# Designing a minibinder for a nuclear transport factor 2 family protein

Our target is a nuclear transport factor 2 family protein from an unclassified Novosphingobium.

Target sequence: MQDAYEIQQVINTYSQAASIGDWDRAVGTYLPDGVWAIPHLGMTLDGAEAIRAALVQFMDTMDYVLQLNTPALVTVTGDTARATSSIRESGKTKGKLQAFEYLGMYEDELVRTAQGWRFSERVFRGIGTSHFPMESGEAH

Starting binder: MRRVRIDIDVSISYVERYLKDYENEELKEKVKELLERAKEVIEKNPDKYALGVFLFFDIAIMVENLPPEEDEAVEELIRKYRKVLEEAE

Modelled complex:
Amino acid sequence: MQDAYEIQQVINTYSQAASIGDWDRAVGTYLPDGVWAIPHLGMTLDGAEAIRAALVQFMDTMDYVLQLNTPALVTVTGDTARATSSIRESGKTKGKLQAFEYLGMYEDELVRTAQGWRFSERVFRGIGTSHFPMESGEAH
Amino acid sequence: MRRVRIDIDVSISYVERYLKDYENEELKEKVKELLERAKEVIEKNPDKYALGVFLFFDIAIMVENLPPEEDEAVEELIRKYRKVLEEAE
């Protein structure tokens, strides 16, 4: 019970921090050698520094991004855990009156540390995307 | 240690699936040429962080944000991708 709650808070922390551009806090949810993988694109980022740089570069192309996650299905085994959750991410690309939406699943592995639970790996599996016009190009 | 790993053949396959129903064969070939050029650049300098990140997000953005039937959208992607590769070279 306690572990599953803490793990959900790690997932929530990542989503909220990423949405407000707090990259130090977002990446702080990973181990320093944590991995972010996106298999359908053939891409793997090894280490928190690489993950941070990718997030910063993605946001440099966006006016805003908002990431929402579902409650996770959590399985704890001693000092390791697996979690699966769905994610909805919406945003707007700079210079376009067009918004986008990502739908996907995260498959997470976590490790208990002295500072709490941390991602050892996040795997993003894309389900779908859409785009739509916007009447305003400005973030609110 | 490598910070970004890209299996560019998987990335190329994903883009080609996205463009499968796209009817403008000339633009489709231009995209394919740029992806092969990206593969050559990455193979020469596989630890080049900026190219890996740009290729990842350009592929994701193309697949996730551009309708495949719009020539202008594909042309914008080609211009953006070409710029990314020029900056990496």
């Amino acid at each position: 019970m306690q572990d599953a709650y803490e793990i959900q808070q790690v997932i929530n922390t990542y989503s909220q921090a990423a949405s407000i551009g707090d990259w130090d806090r977002a990446v702080g949810t990973y181990l320093p050698d944590g991995v972010w993988a996106i298999p359908h694109l053939g891409m793997t980022l090894d280490g928190a520094e690489a993950i941070r740089a990718a997030l910063v570069q993605f946001m440099d192309t966006m006016d805003y991004v908002l990431q929402l996650n579902t409650p996770a299905l959590v399985t704890v085994t001693g000092d390791t855990a697996r979690a699966t959750s769905s994610i909805r991410e919406s945003g707007k690309t700079k210079g376009k009156l067009q918004a986008f939406e990502y739908l996907g699943m995260y498959e997470d592995e976590l490790v208990r540390t002295a500072q709490g639970w941390r991602f050892s790996e996040r795997v993003f599996r894309g389900i779908g995307t859409s785009h739509f016009p916007m009447e305003s190009g400005e973030a609110h | 240690m490598r910070r970004v790993r890209i299996d560019i053949d998987v990335s190329i396959s994903y883009v080609e699936r996205y463009l499968k129903d796209y009817e403008n064969e000339e633009l489709k070939e231009k995209v394919k040429e740029l992806l092969e050029r990206a593969k050559e650049v990455i193979e020469k300098n596989p630890d080049k962080y900026a190219l890996g990140v740009f290729l990842f997000f350009d592929i994701a953005i193309m697949v996730e944000n551009l309708p495949p039937e719009e020539d202008e959208a594909v042309e914008e992607l080609i211009r953006k991708y070409r710029k990314v590769l020029e900056e990496a070279e």

Every structure and binding effect we discuss is computed, not measured.

## Helix 3 and its surroundings

We begin with A60Q-side changes in the binder, A60→Q/E64→R/E70→D, and predicted binding improves. The pose shifts: in helix 3, Q60 brushes target L41 and M43, and R64 trades target T129 for Y102. Loop residue 70 stays clear. Binder Y18 and D58 gain hydrogen bonds to target H131 and Q57. No replacement can take sole credit, but together they become the incumbent, our best design so far.

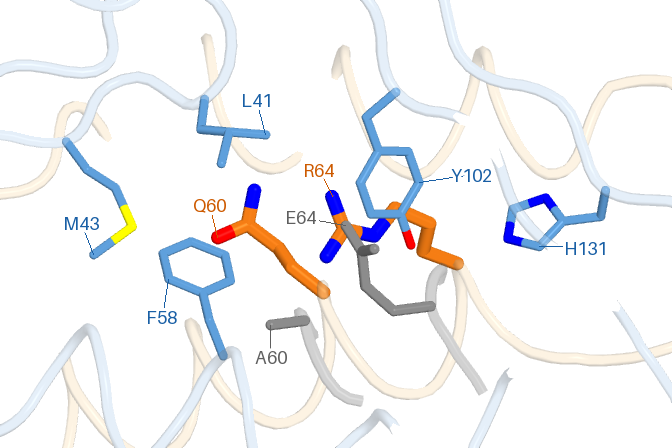
E64→R and A60→Q near target L41, M43 and Y102, with the old binder laid onto the new pose, old side chains gray, new ones orange and target residues blue. Only one of the repeated predictions is pictured each time, with dashes for its possible hydrogen bonds; the description keeps to bonds found in a majority of the models.

Step 2, Y14→K/F57→H/R64→L, is a large predicted regression from the incumbent. No reliable pose emerges. Binder Y14, in helix 1, lay against target H40 and L41, F57 against M43, A54 and Q57, and R64 against Y102. Making both aromatics more polar plausibly costs hydrophobic contact.

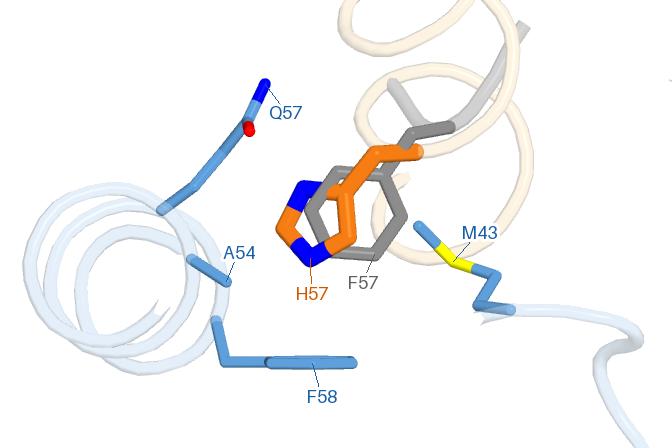
F57→H laid onto the earlier pose, near target M43, A54 and Q57.

The F57→Y/L66→E/P67→Q variant loses much of its predicted affinity. Its placement is uncertain. Binder loop residues 66 and 67 only grazed the target around K96, so we might suspect the hydroxyl added in F57's largely nonpolar surroundings, though removing proline could also loosen the loop.

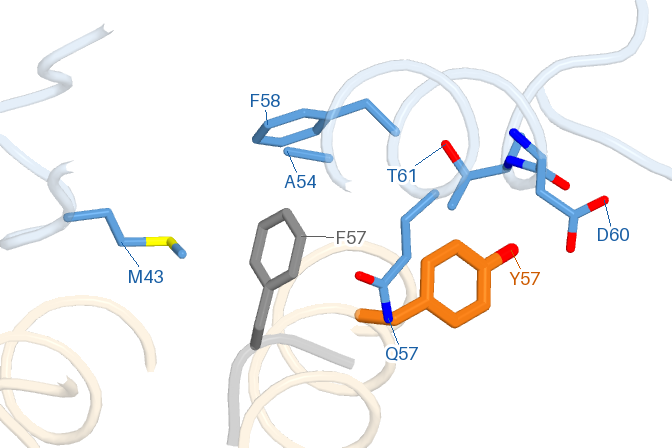
F57→Y laid onto the earlier pose, near target M43, A54 and Q57.

## Strand 1 and the neighboring helices

For modelled binding, R5→F/D7→E/N65→E is very harmful. We get no dependable pose. Binder R5 and D7 paired their backbones with target T44 and G42, while N65 made only glancing contacts. Phenylalanine cannot keep R5's salt bridge to target D46, which may contribute.

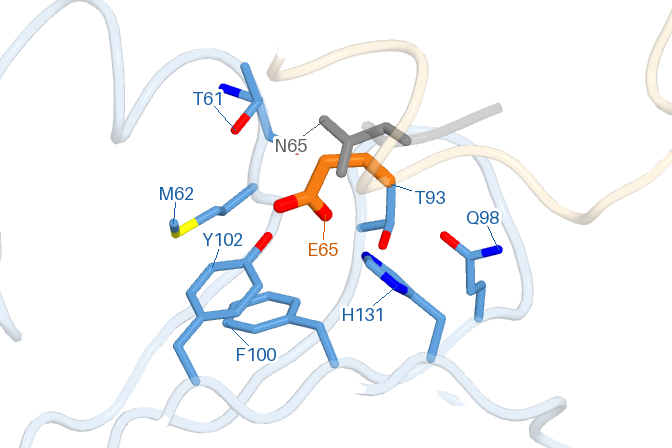
N65→E laid onto the earlier pose, near target T93, Y102 and H131.

With D7→E/S11→E/F57→Y, predicted binding weakens sharply. Again the pose is unresolved. Binder D7 sat against target G42, and S11 originally hydrogen-bonded to target L41's backbone. Longer acidic side chains may fit poorly here, but F57→Y confounds that reading.

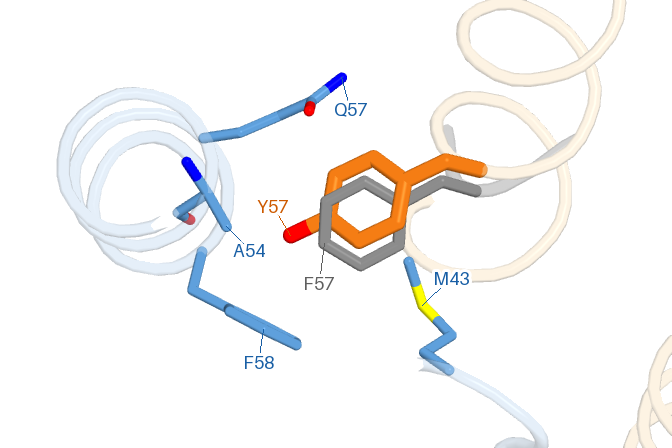
F57→Y on the earlier pose, beside target M43, A54, Q57 and F58.

Step 6, L51→E/F54→M/L66→A, is a predicted improvement and becomes the incumbent. Where binder F54 skimmed target Q57, M54 nestles against it and adds a hydrogen bond involving backbone; methionine's flexibility may help. E51 makes no lasting contact, and A66 remains peripheral. Binder Y81 gains a hydrogen bond to target Q57, while Y18 loses its bond to H131.

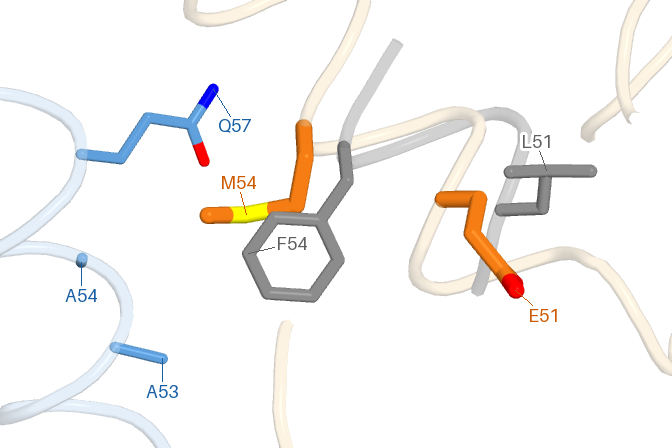
F54→M and L51→E beside target A53, A54 and Q57.

The R3→K/I6→V/S11→A variant loses substantial predicted affinity. Binder K3 keeps the backbone bond to target D46, and A11 still grazes L41. But V6, a carbon shorter than isoleucine, hardly reaches target M43, suggesting underfilled space. Binder M54 also loses its hydrogen bond to target Q57.

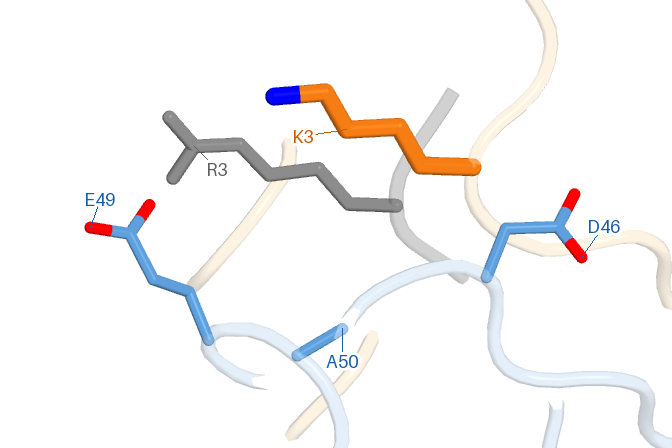
R3→K beside target D46, E49 and A50.

S11→A/E72→D proves very harmful in the prediction. Binder residue 11 touches the target only lightly, and 72, in helix 4, has no steady contact before or after. Binder F57 slips off target A54 and Q57, but the local contacts don't explain why.

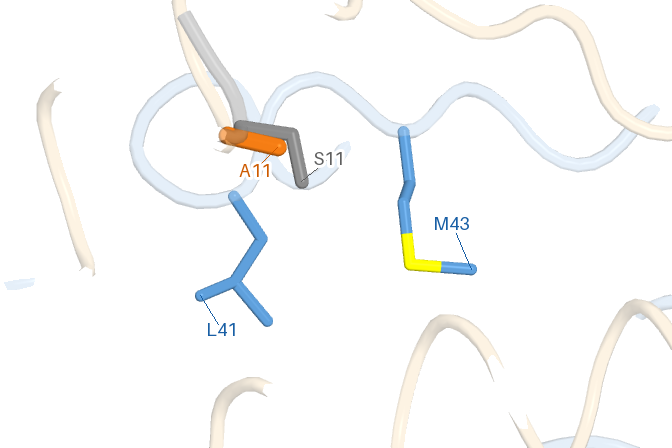
S11→A near target L41 and M43.

## Around the target's Q57 and M43

With D58→N/I61→H/A66→Q, computed binding is much weaker. Binder N58 keeps its hydrogen bond to target Q57 but loses the close packing. H61 and Q66 add bonds to target T61 and H131, while binder M54 and Y81 lose theirs to Q57. New hydrogen bonds alone don't guarantee a better design.

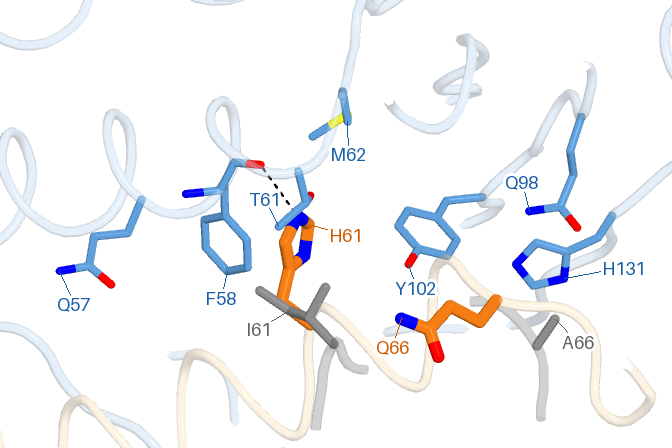
I61→H and A66→Q near target F58, T61 and H131.

Step 10, I6→V/D7→F, is a steep predicted regression. No trustworthy pose results. We have again shortened the binder's contact with target M43, and a bulky ring now replaces the aspartate beside target G42; either could disturb strand pairing.

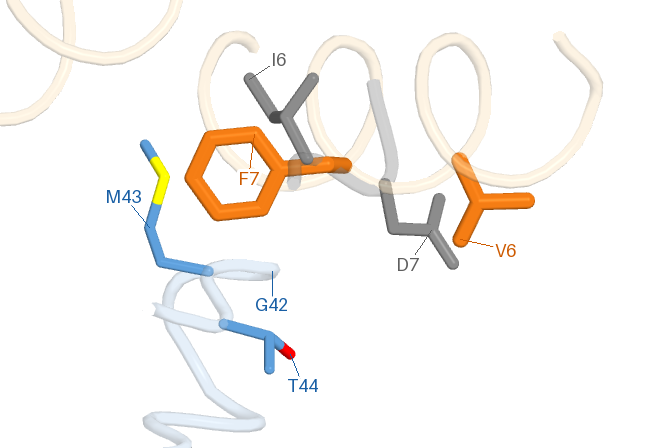
D7→F and I6→V laid onto the earlier pose, by target G42, M43 and T44.

The R3→P/F57→Y/N65→M variant gives up much of its predicted affinity. The pose shifts, although binder P3 preserves the backbone bond to target D46. Y57 gains target L41 but loses F58, and M65 moves from target T93 and H131 to Q98 and F100. Binder D58 and Q60 lose hydrogen bonds to target Q57 and L41. Tyrosine at 57 keeps accompanying losses, though never on its own.

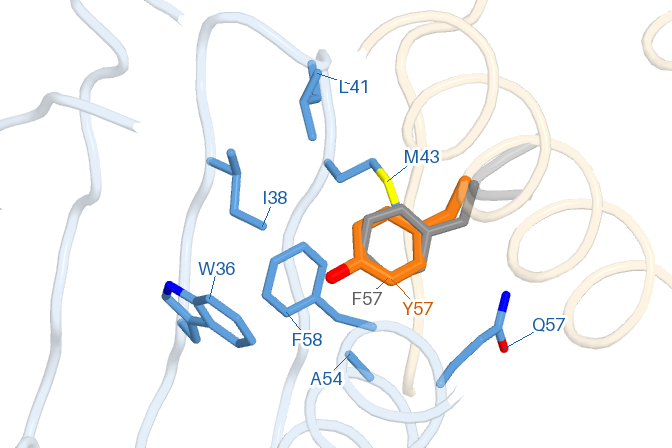
F57→Y among target L41, M43, A54, Q57 and F58.

For predicted binding, I6→R/V53→Y is severely harmful. The complex has no convincing arrangement. Both original side chains, from binder strand 1 and helix 3, rested against target M43. A charge and a large ring probably suit that hydrophobic spot poorly.

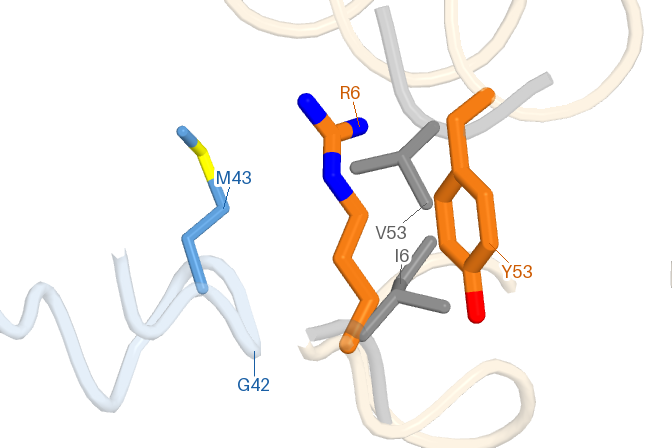
I6→R and V53→Y near target G42 and M43.

With R2→H/Q60→R/Y81→H, modelled binding falls a long way. Binder residue 2 merely brushes target D46 either way. R60 still leans on target L41 but lacks glutamine's hydrogen bond to its backbone, and the shorter H81 no longer reaches target Q57. Both losses may matter.

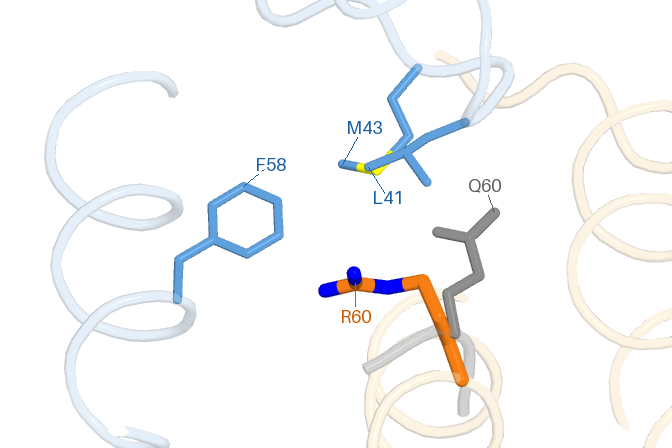
Q60→R near target L41, M43 and F58.

## The target's H40–D46 stretch

Step 14, R3→M/R5→L/I6→Y, is a major predicted regression. We cannot place the binder reliably. Leucine cannot form R5's salt bridge to target D46, and tyrosine may crowd target M43, where isoleucine fitted.

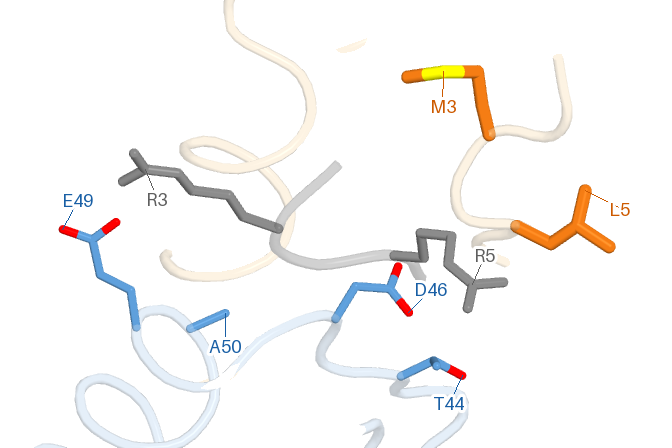
R3→M and R5→L laid onto the earlier pose, near target T44 and D46.

The D7→S/M54→G/A66→G variant drops steeply in predicted affinity. Binder S7 retains both contacts with target G42, and residue 66 stays marginal. G54, however, loses target Q57, as does binder D58. Glycine offers no side chain for packing and may destabilize helix 3.

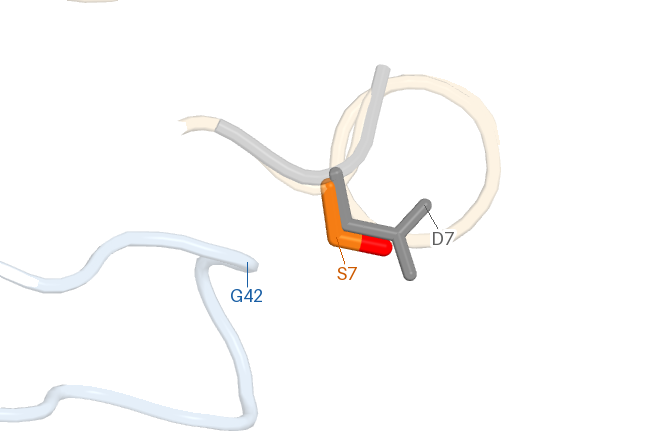
D7→S beside target G42.

R3→K/S11→A is beneficial for predicted binding and gives us a new incumbent. Binder K3 still bonds to target D46's backbone, and A11 skims L41. As the pose shifts, binder V10 gains target H40 and L41, and Y49 settles against A50, while Y14 leaves H40 and M54 loses its hydrogen bond to Q57. Step 7 differs only by I6→V, so in this background valine accounts for that loss.

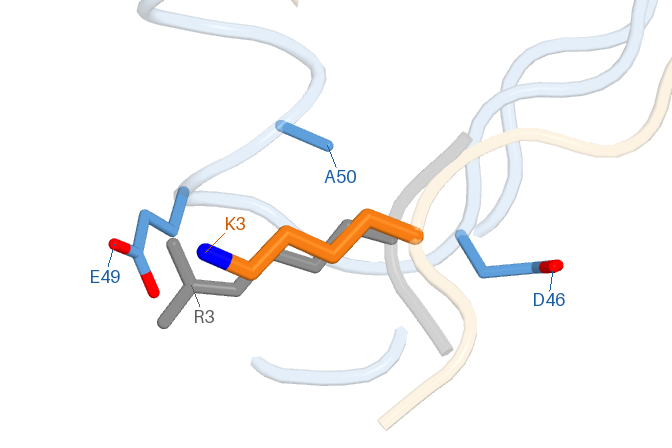
R3→K with target D46, E49 and A50.

With K3→A/F56→Y/D58→F, predicted binding weakens greatly. Binder A3 keeps the backbone bond to target D46, Y56 touches L41 as well as M43, and residue 58 has no stable contact before or after. The pose shifts, undoing the incumbent's new V10 and Y49 contacts, which may explain the decline.

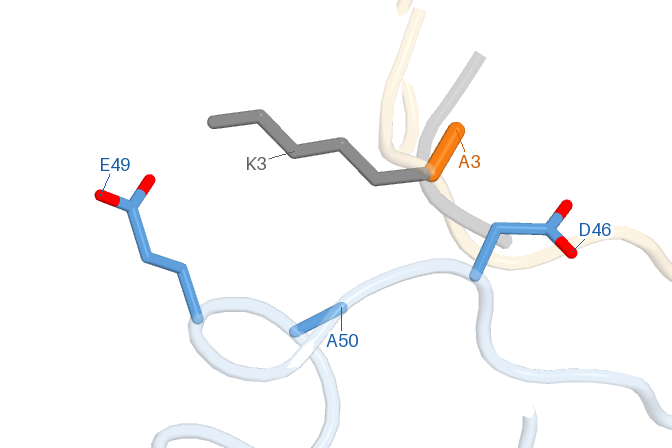
K3→A beside target D46, E49 and A50.

Step 18, R5→L/Y14→F/E51→L, is a large predicted regression. In a shifted pose, binder L5 keeps its backbone bond to target T44 but loses the packing there and the D46 salt bridge. F14 adds target H40 to L41, while L51 gives up E51's contact with target Q57. The missing charge pair is a plausible cause, though not an isolated one.

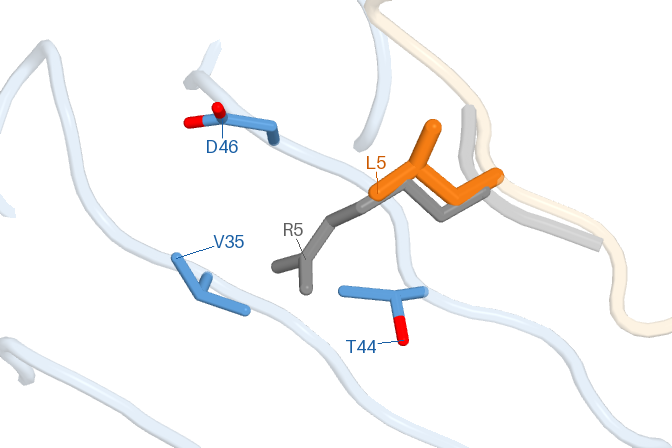
R5→L near target V35, T44 and D46.

## The whole interface

Our best design comes from step 16 and carries A60→Q/E64→R/E70→D, L51→E/F54→M/L66→A and R3→K/S11→A. Its predicted binding is far better than the starting design's, with a confidently modelled interface.

Final binder: MRKVRIDIDVAISYVERYLKDYENEELKEKVKELLERAKEVIEKNPDKYAEGVMLFFDIQIMVRNAPPEDDEAVEELIRKYRKVLEEAE

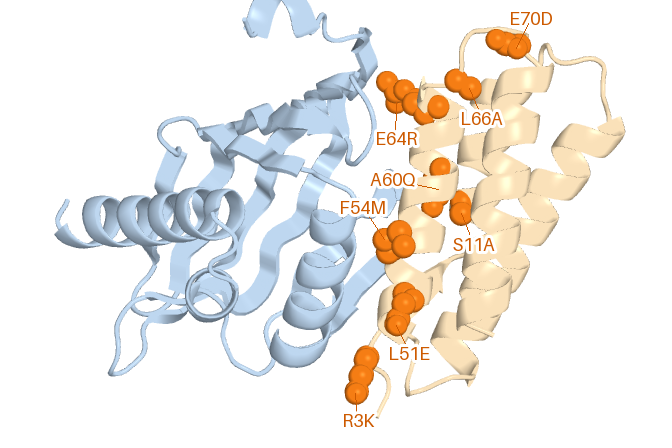
The final complex, with the target pale blue, the binder pale orange and side chains that differ from the start as orange spheres.

What does this target want? The predictions favor backbone pairing of binder positions 3, 5 and 7 with target D46, T44 and G42. That pairing survives several side-chain changes, but arginine at 5 adds a salt bridge, and isoleucine at 6 suits target M43 better than valine.

They also favor hydrophobic cover for target H40, L41 and M43, supplied by binder V10, Y14, F56 and F57, with Q60's amide bonding to L41's backbone. Along binder helix 3, Y49 and A50 meet target A50 and A53, E51 and M54 meet Q57, and I61, M62 and the hydrogen-bonding N65 reach target T129 to H131.

On the binder, the predictions argue against losing the charge at 5, resizing 6, adding bulk at 7, putting polar rings at 57 or using glycine at 54. Since replacements came in groups, most of these cautions remain inferences.